# Side-chain substitutions in a minibinder for an oomycete glutaredoxin domain-containing protein

The target is a glutaredoxin domain-containing protein from Oomycota.

Target sequence: MVSAKESVEAQVAAAPVGVYSKTYCPHSTATKMLLTQLGVRYKVVELDQIPDGSEQQHALEQLTEQKTVPNVFVWGKSIGGNADVQDLHKDGKLEPLLKQHGGL

Starting binder sequence: SSSAFVRIAERAAERFGVEDPEELAEEFEEELARKLGISEEELDEDYAGDYDYDDDDEEMVALFLRIMGPDFMRLIRRRRAR

Here is the predicted structure of the unmutated complex.
């Protein structure tokens, strides 16, 4: 049986860009909309739609010190939540970061 | 209720003539939590993550309306002034 922490570690390693999300969360939705608008290839884990979502959320907090969704990963490293991603975009830094690491 | 539900309720109260948007906000939160099968505390935590960054209320409202469906107007009609 794979632990929630092992699942998170495998998921973030497997995709250039990943988003931990909940389907009802407006901030998660805003992040996904921005990434989609920019043409980014990203994987989504909807924590409210999987059986061990709470356990994965706890593992994410342990690994990143961020409890909340969205939690966005680029090349295995959390870059934060919606506010962080929107700020990077407003500063012109998001697209270069994603191009450097294969998400765009 | 979190500030997100207060903002949604204030817009609805203005548009539909509801007198007490704070009570409407509480009903919106209660009903959304019920529809999602989660506690209000968990819902508040999930809405609170970016409360210092909120420059697009239209997306928040659209998502809320999509999830609430017919229950949005049902709650409005229950609270509309006679």
């Amino acid at each position: 049986m794979v632990s929630a922490k092992e699942s998170v570690e495998a998921q973030v390693a497997a995709a250039p860009v990943g988003v931990y999300s909940k389907t009802y969360c407006p901030h998660s939705t805003a992040t996904k909309m921005l990434l989609t608008q920019l043409g980014v290839r990203y994987k989504v884990v909807e924590l409210d739609q999987i059986p061990d979502g709470s356990e994965q959320q706890h593992a994410l907090e342990q690994l990143t010190e961020q409890k909340t969704v969205p939690n966005v990963f680029v090349w295995g490293k959390s870059i934060g939540g919606n506010a962080d991603v929107q700020d990077l975009h407003k500063d012109g830094k998001l697209e270069p970061l994603l191009k450097q690491h294969g998400g765009l | 209720s979190s500030s997100a539900f207060v903002r949604i309720a204030e817009r609805a109260a203005e548009r539909f003539g509801v007198e007490d948007p704070e009570e409407l906000a509480e009903e919106f939160e209660e009903e959304l939590a019920r529809k999602l099968g989660i506690s209000e505390e968990e819902l508040d935590e999930d809405y609170a993550g970016d409360y210092d960054y909120d420059d697009d209320d239209e997306e928040m409202v659209a998502l809320f309306l999509r999830i609430m469906g017919p229950d949005f107007m049902r709650l409005i009609r229950r609270r509309r002034a006679r």

All structures and binding effects described here are computed, and none has been measured.

## 1. Binder position 36

Changing leucine 36 to histidine gives a far better predicted binder, which becomes the parent sequence. Both side chains rest against the target's Tyr24 from the binder's second helix. New contacts appear along the fourth helix, where Met60, Arg66 and Ile67 meet the target's His27, Met33 and Pro26, respectively. A small polar ring may seat the binder better than leucine does, although the local contact alone does not explain the gain.

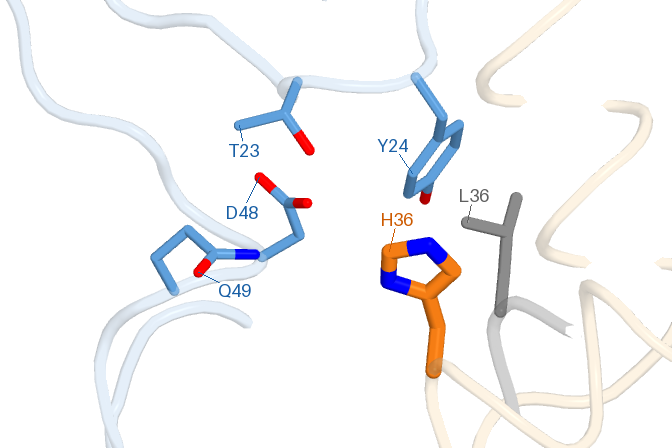
Leucine 36 to histidine, with the old side chain gray, the new one orange, and target residues Thr23, Tyr24, Asp48 and Gln49 blue. These views use one predicted model apiece and draw its polar contacts as dashes; the text counts only contacts that most of the models share.

## 2. Binder positions 67 and 79

With isoleucine 67 to alanine and arginine 79 to phenylalanine, predicted affinity decreases sharply, and the parent sequence stays. Ile67, in the fourth helix, covers the target's Tyr24, Pro26 and Thr29, whereas alanine only grazes Thr29. Position 79 makes no lasting contact in either form, so lost nonpolar packing at 67 is the likelier cause in this parent.

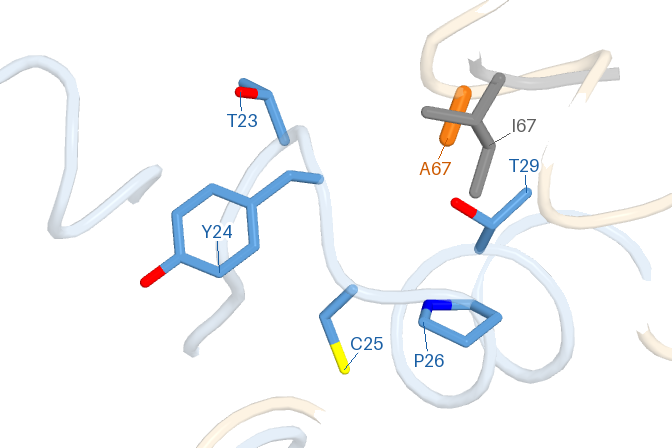
Isoleucine 67 to alanine, beside target Tyr24, Pro26 and Thr29.

## 3. Binder positions 48 and 67

The mutant combining alanine 48 to arginine with isoleucine 67 to glycine ranks lower and is set aside. Either residue at 48 just brushes the target's His27. Glycine gives up the packing of Ile67 and may also loosen the helix. The binder's Glu45 loses its salt bridge to target Lys67, and fresh contacts from the binder's His36 and Leu63 apparently do not compensate.

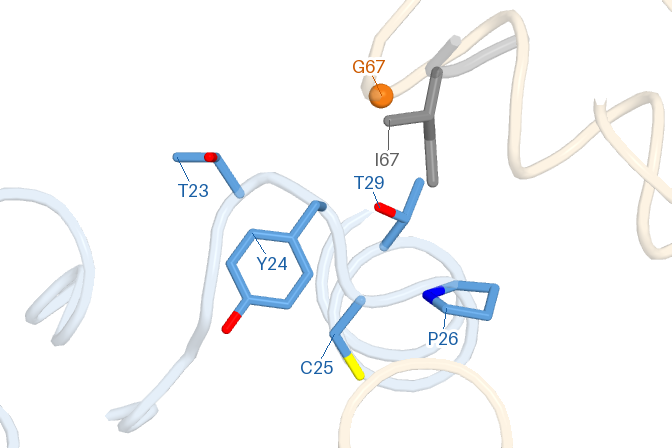
Isoleucine 67 to glycine, near target Thr23, Tyr24, Pro26 and Thr29.

## 4. Binder positions 36, 67 and 80

Histidine 36 to tyrosine, isoleucine 67 to glycine and arginine 80 to alanine together come out far behind in the prediction and are dropped. Tyr36 keeps the contact with target Tyr24, reaches target Asp48 and hydrogen-bonds to target Thr23. Gly67, however, has no stable contact, and position 80 has none before or after. The vacancy at 67 is a plausible cause, but tyrosine's own effect cannot be separated.

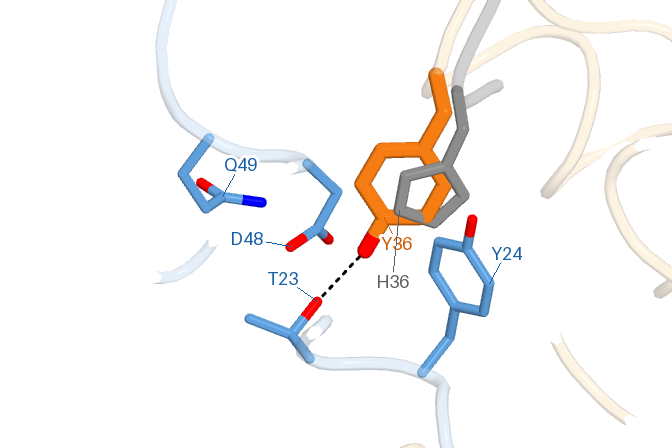
Histidine 36 to tyrosine, among target Thr23, Tyr24, Asp48 and Gln49.

## 5. Binder positions 38, 46, 66 and 67

This mutant carries isoleucine 38 to asparagine, aspartate 46 to glutamate, arginine 66 to serine and isoleucine 67 to threonine. It ranks far lower and is discarded. No reliable bound arrangement emerges, so only the old contacts can be read. The binder's Ile38, Asp46 and Ile67 all lie against target Tyr24, Asp46 also pairs with target Lys22, and Arg66 rests on target Met33. Disturbing Tyr24 from several sides may be too much.

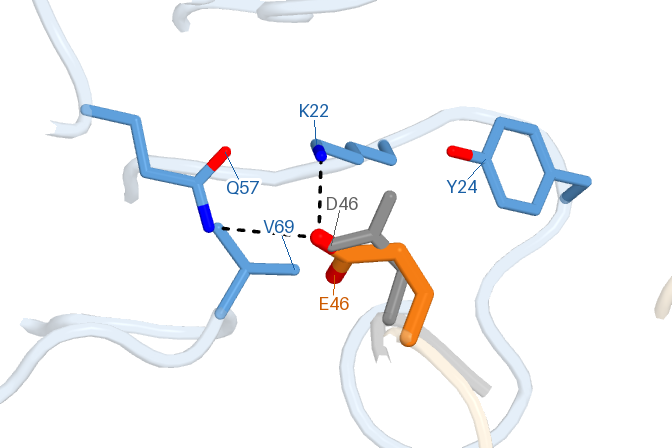
Aspartate 46 to glutamate, with target Lys22, Tyr24, Gln57 and Val69.

## 6. Binder positions 4, 32 and 67

A much poorer predicted binder results from alanine 4 to valine, leucine 32 to methionine and isoleucine 67 to alanine, so the parent sequence stands. Positions 4 and 32 hold no contact with the target in either version. Ala67 still meets target Tyr24 but no longer covers Pro26 or Thr29, again suggesting that this parent relies on the larger side chain.

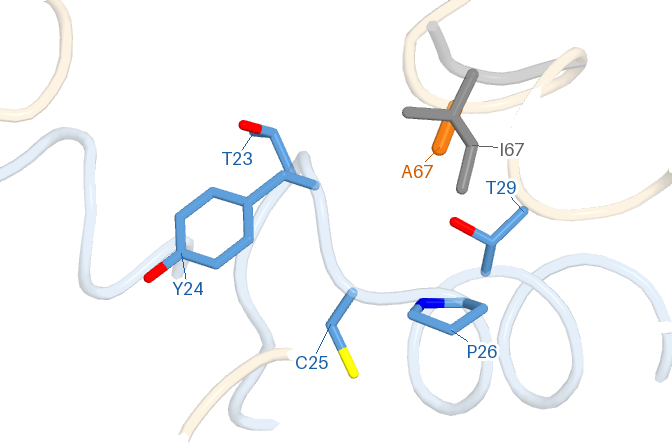
Isoleucine 67 to alanine, facing target residues Thr23 through Pro26 and Thr29.

## 7. Binder positions 16, 38, 55 and 66

Phenylalanine 16 to leucine, isoleucine 38 to valine, aspartate 55 to tyrosine and arginine 66 to leucine jointly increase predicted affinity, and all are carried forward. In a binder loop, Tyr55 reaches target Ala30, where aspartate had no lasting contact. Val38 preserves the packing on target Tyr24, Leu66 lets go of target Met33, and position 16 stays off the interface. The binder's His36 also gains a hydrogen bond to target Asp48. The added aromatic surface may help, though no substitution is tested alone.

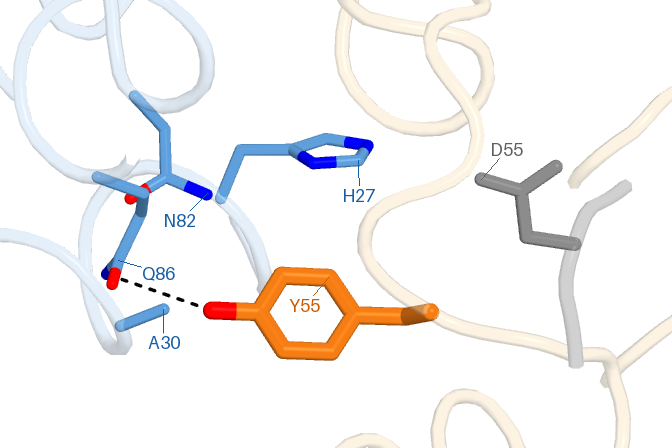
Aspartate 55 to tyrosine, with the old binder laid onto the new pose, near target His27, Ala30, Asn82 and Gln86.

## 8. Binder positions 42, 47 and 49

With glutamate 42 to glycine, tyrosine 47 to aspartate and glycine 49 to tyrosine, the mutant is predicted to bind far more weakly and is not kept. Its placement on the target is too uncertain to interpret. In the parent sequence, Glu42 forms a salt bridge with target Lys22, Tyr47 lies across target Tyr24 and Pro26, and Gly49 skims target His27. Removing both a charge pair and an aromatic ring probably undermines the third helix's hold.

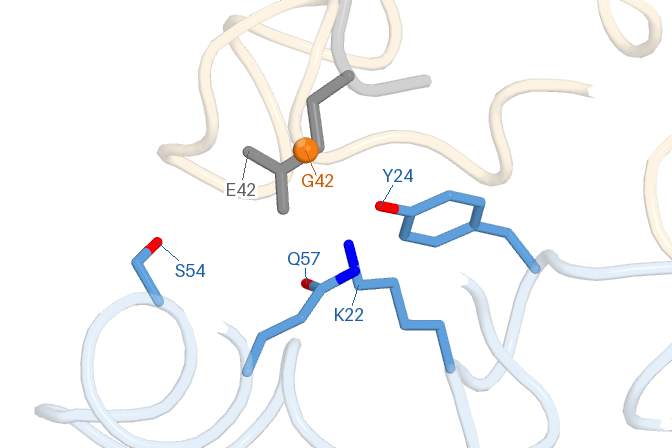
Glutamate 42 to glycine, with target Lys22, Tyr24, Ser54 and Gln57.

## 9. Binder position 15

Arginine 15 to leucine leaves predicted affinity essentially unchanged and is not adopted. Neither side chain engages the target from this site in the first helix, consistent with the charge mattering little.

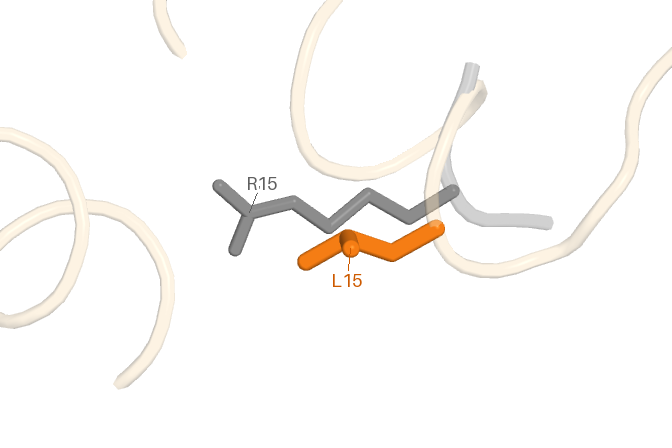
Arginine 15 to leucine, with no target residue close enough to draw.

## 10. Binder position 45

Glutamate 45 to arginine ranks about level with the parent sequence, which is retained. The reversal of charge in the third helix removes the salt bridge to target Lys67 and supplies no replacement. That pair therefore seems dispensable, as salt bridges exposed to water often are.

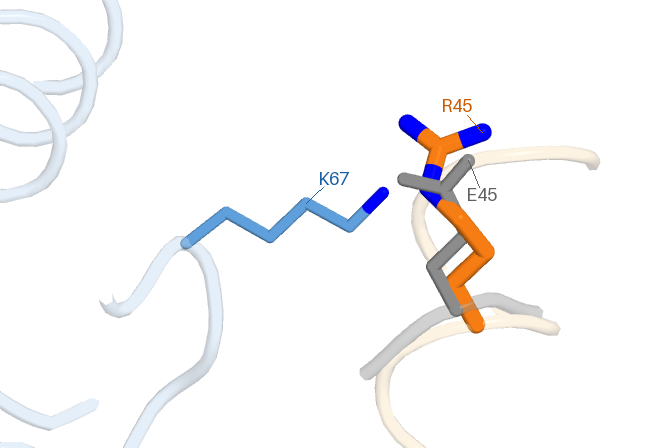
Glutamate 45 to arginine, beside target Lys67.

## 11. Binder position 52

Aspartate 52 to valine comes out behind in the prediction, so aspartate stays. Neither residue keeps a contact with the target, and the interface offers no explanation. One possibility is that branched, nonpolar valine suits the shape of this loop less well.

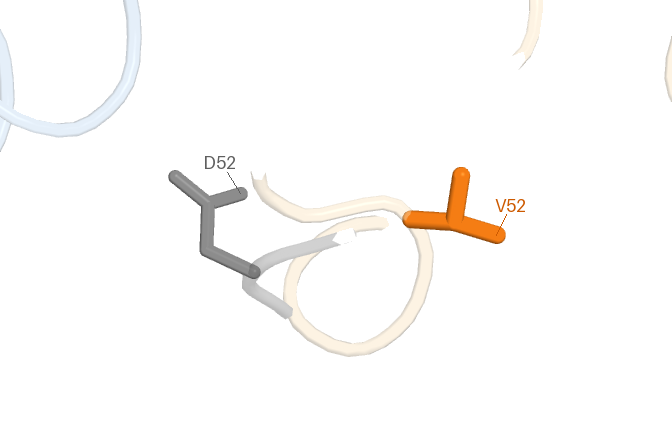
Aspartate 52 to valine, with the old binder laid onto the new pose and no target residue near enough to show.

## 12. Binder positions 48, 67 and 75

The combination of alanine 48 to arginine, isoleucine 67 to alanine and leucine 75 to phenylalanine is predicted to bind more tightly and becomes the parent sequence. Arg48 only brushes target His27, Phe75 has no stable target contact, and Ala67 retains just target Thr29.

The gains lie elsewhere. The binder's Asp52 now packs against target His27 and hydrogen-bonds to target Asn82. A backbone hydrogen bond to His27 passes from the binder's Tyr47 to its Asp46, while its Tyr55 leaves target Ala30. This suggests a slightly different seating in which bulk at 67 matters less. Alanine there accompanied large predicted losses in mutants 2 and 6, so its effect probably depends on the surrounding sequence.

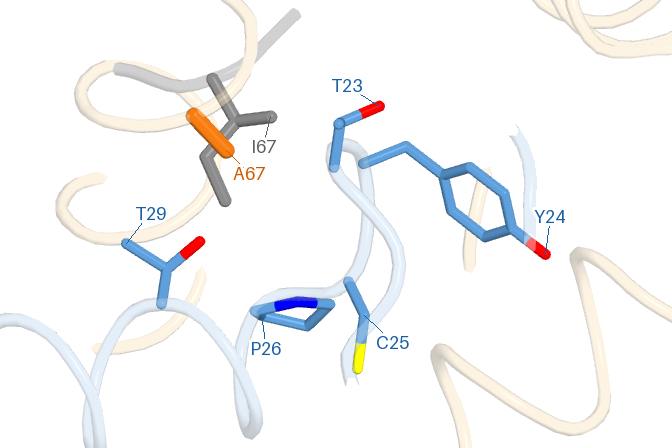
Isoleucine 67 to alanine, shown with target Tyr24, Pro26 and Thr29.

## 13. Binder positions 68 and 71

Methionine 68 to leucine with aspartate 71 to glutamate ranks higher, and both substitutions are kept. Leu68 packs on target Tyr24 as methionine did, position 71 remains out of contact, and the binder's Tyr55 returns to target Ala30. Less flexible leucine may fit the ring better, or glutamate may steady the fourth helix, but the contacts do not distinguish these ideas.

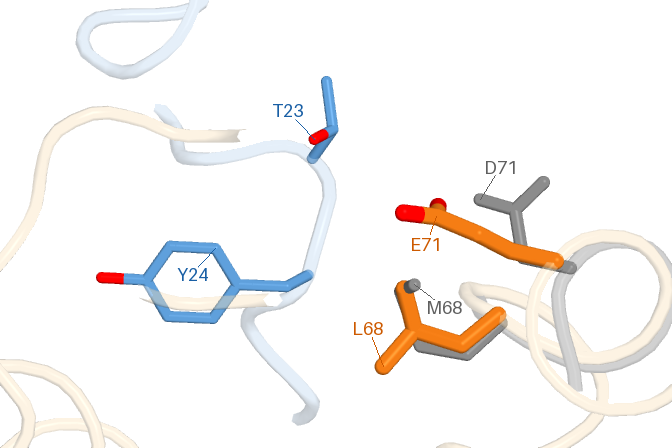
Methionine 68 to leucine and aspartate 71 to glutamate, with target Thr23 and Tyr24.

## 14. Binder positions 24, 36, 38 and 55

Predicted affinity decreases steeply with leucine 24 to phenylalanine, histidine 36 to arginine, valine 38 to isoleucine and tyrosine 55 to aspartate, and the mutant is dropped. In the parent sequence, His36 hydrogen-bonds to the target's Thr23, Asp48 and Gln49 while packing on Tyr24. Arginine keeps Thr23 and forms a salt bridge with Asp48, but loses Gln49 and Tyr24.

Asp55 gives up tyrosine's contacts with target His27, Ala30 and Asn82, and the binder's Asp52 also loses its hold on His27 and its hydrogen bond to Asn82. Ile38 still meets target Tyr24, and binder position 24 makes no contact. The new charge pair seems a poor exchange for the rings at 36 and 55.

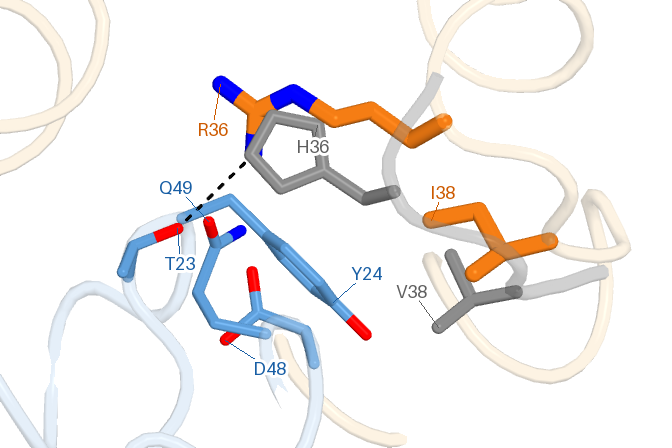
Histidine 36 to arginine and valine 38 to isoleucine, around target Thr23, Tyr24, Asp48 and Gln49.

## 15. Binder positions 24, 32 and 79

Leucine 24 to alanine, leucine 32 to methionine and arginine 79 to phenylalanine make little difference to the prediction, and none is retained. Met32 loses the contact that Leu32 now makes with target Tyr24, which suggests that this contact is minor. The other two positions do not engage the target.

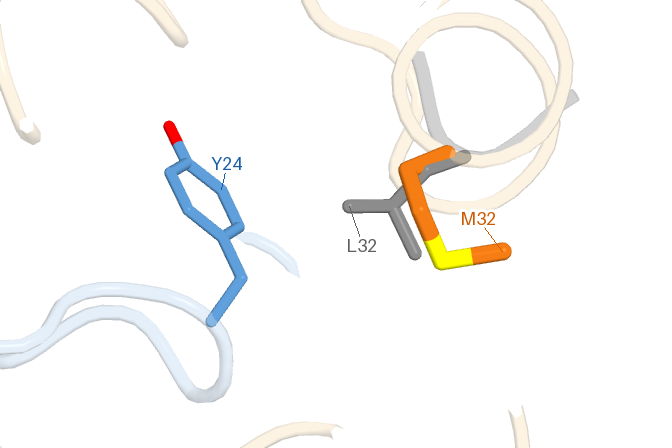
Leucine 32 to methionine, next to target Tyr24.

## 16. Binder positions 4 and 62

The mutant with alanine 4 to valine and alanine 62 to isoleucine ranks about the same, leaving the parent sequence in place. Neither helical site holds a target contact before or after. The binder's Asp46 adds packing against target Lys22, without evident benefit.

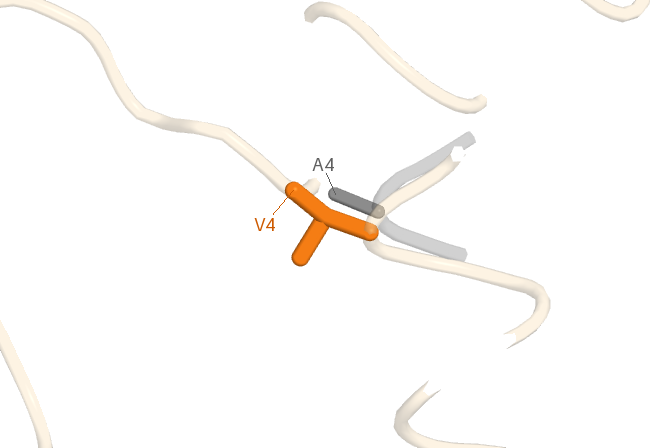
Alanine 4 to valine, too far from the target for any of its residues to appear.

## 17. Binder positions 20, 30 and 62

Aspartate 20 to valine, glutamate 30 to arginine and alanine 62 to isoleucine yield a poorer predicted binder, which is set aside. None of these sites contacts the target, yet the binder's Asp52 loses its hydrogen bonds to target Asn82 and the backbone of target Ala83. Since Ile62 was tolerated in mutant 16, an indirect effect from position 20 or 30 is more likely, although its route is unclear.

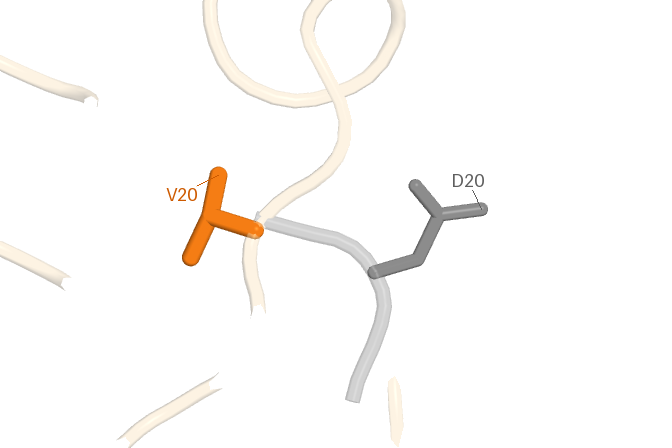
Aspartate 20 to valine, with no target residue within drawing range.

## 18. Binder positions 42, 46, 47 and 48

Glutamate 42 to asparagine, aspartate 46 to glutamate, tyrosine 47 to tryptophan and arginine 48 to glutamate put the mutant far behind in the prediction, and the parent sequence is kept. Asn42 loses the salt bridge to target Lys22. Glu46 preserves its own, but loses the hydrogen bonds to target Tyr24 and His27. Trp47 still covers target Pro26 and bonds to the Tyr24 backbone, yet no longer packs against that residue, while position 48 still grazes His27. The binder's Val38 also leaves Tyr24. Even similar side chains appear to upset this close fit when changed together.

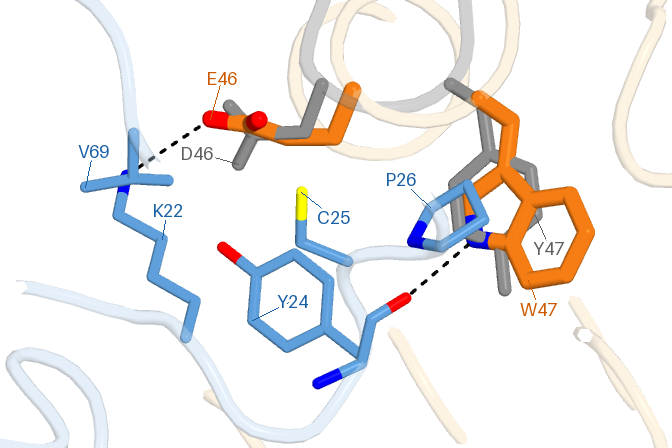
Aspartate 46 to glutamate and tyrosine 47 to tryptophan, with target Lys22, Tyr24, Cys25, Pro26 and Val69.

## The resulting design

The best design overall is mutant 13, which accumulates the substitutions of mutants 1, 7, 12 and 13. It is predicted to bind far more tightly than the starting binder, and its interface is modelled with confidence.

Final binder sequence: SSSAFVRIAERAAERLGVEDPEELAEEFEEELARKHGVSEEELDEDYRGDYDYDYDDEEMVALFLLALGPEFMRFIRRRRAR

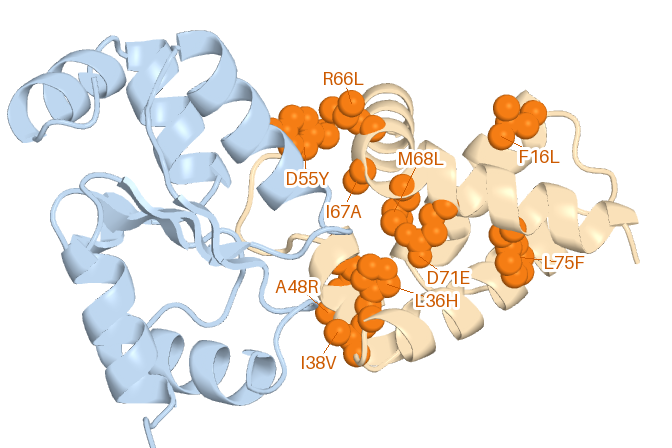
The final complex, with the target pale blue, the binder pale orange and side chains that differ from the start as orange spheres.

## What the target wants from a binder

The predictions favor enclosing the target's Tyr24 and covering its Pro26. The binder surrounds Tyr24 with nonpolar Leu32, Val38, Leu43, Ala67 and Leu68, together with His36, Asp46 and Tyr47. Its Tyr47, Met60 and Leu63 cover Pro26, and Leu66 reaches target Met33 in the final model.

Histidine at binder position 36 is the best-supported single choice, combining ring packing with hydrogen bonds to target Thr23, Asp48 and Gln49. The predictions also favor acidic residues at 42 and 46 facing target Lys22, with the shorter aspartate at 46, and tyrosine at 47, though these were only varied in groups. In the binder's loop, Asp52 and Tyr55 are preferred opposite target His27 and Asn82. The salt bridge from binder position 45 appears optional.

The changes to avoid are those that strip several contacts from target Tyr24 or Lys22, put glycine at binder position 67, or make binder position 52 a valine. Alanine at 67 is favored only in the company of the other retained substitutions, so a smaller side chain there should be judged in the context of the whole binder.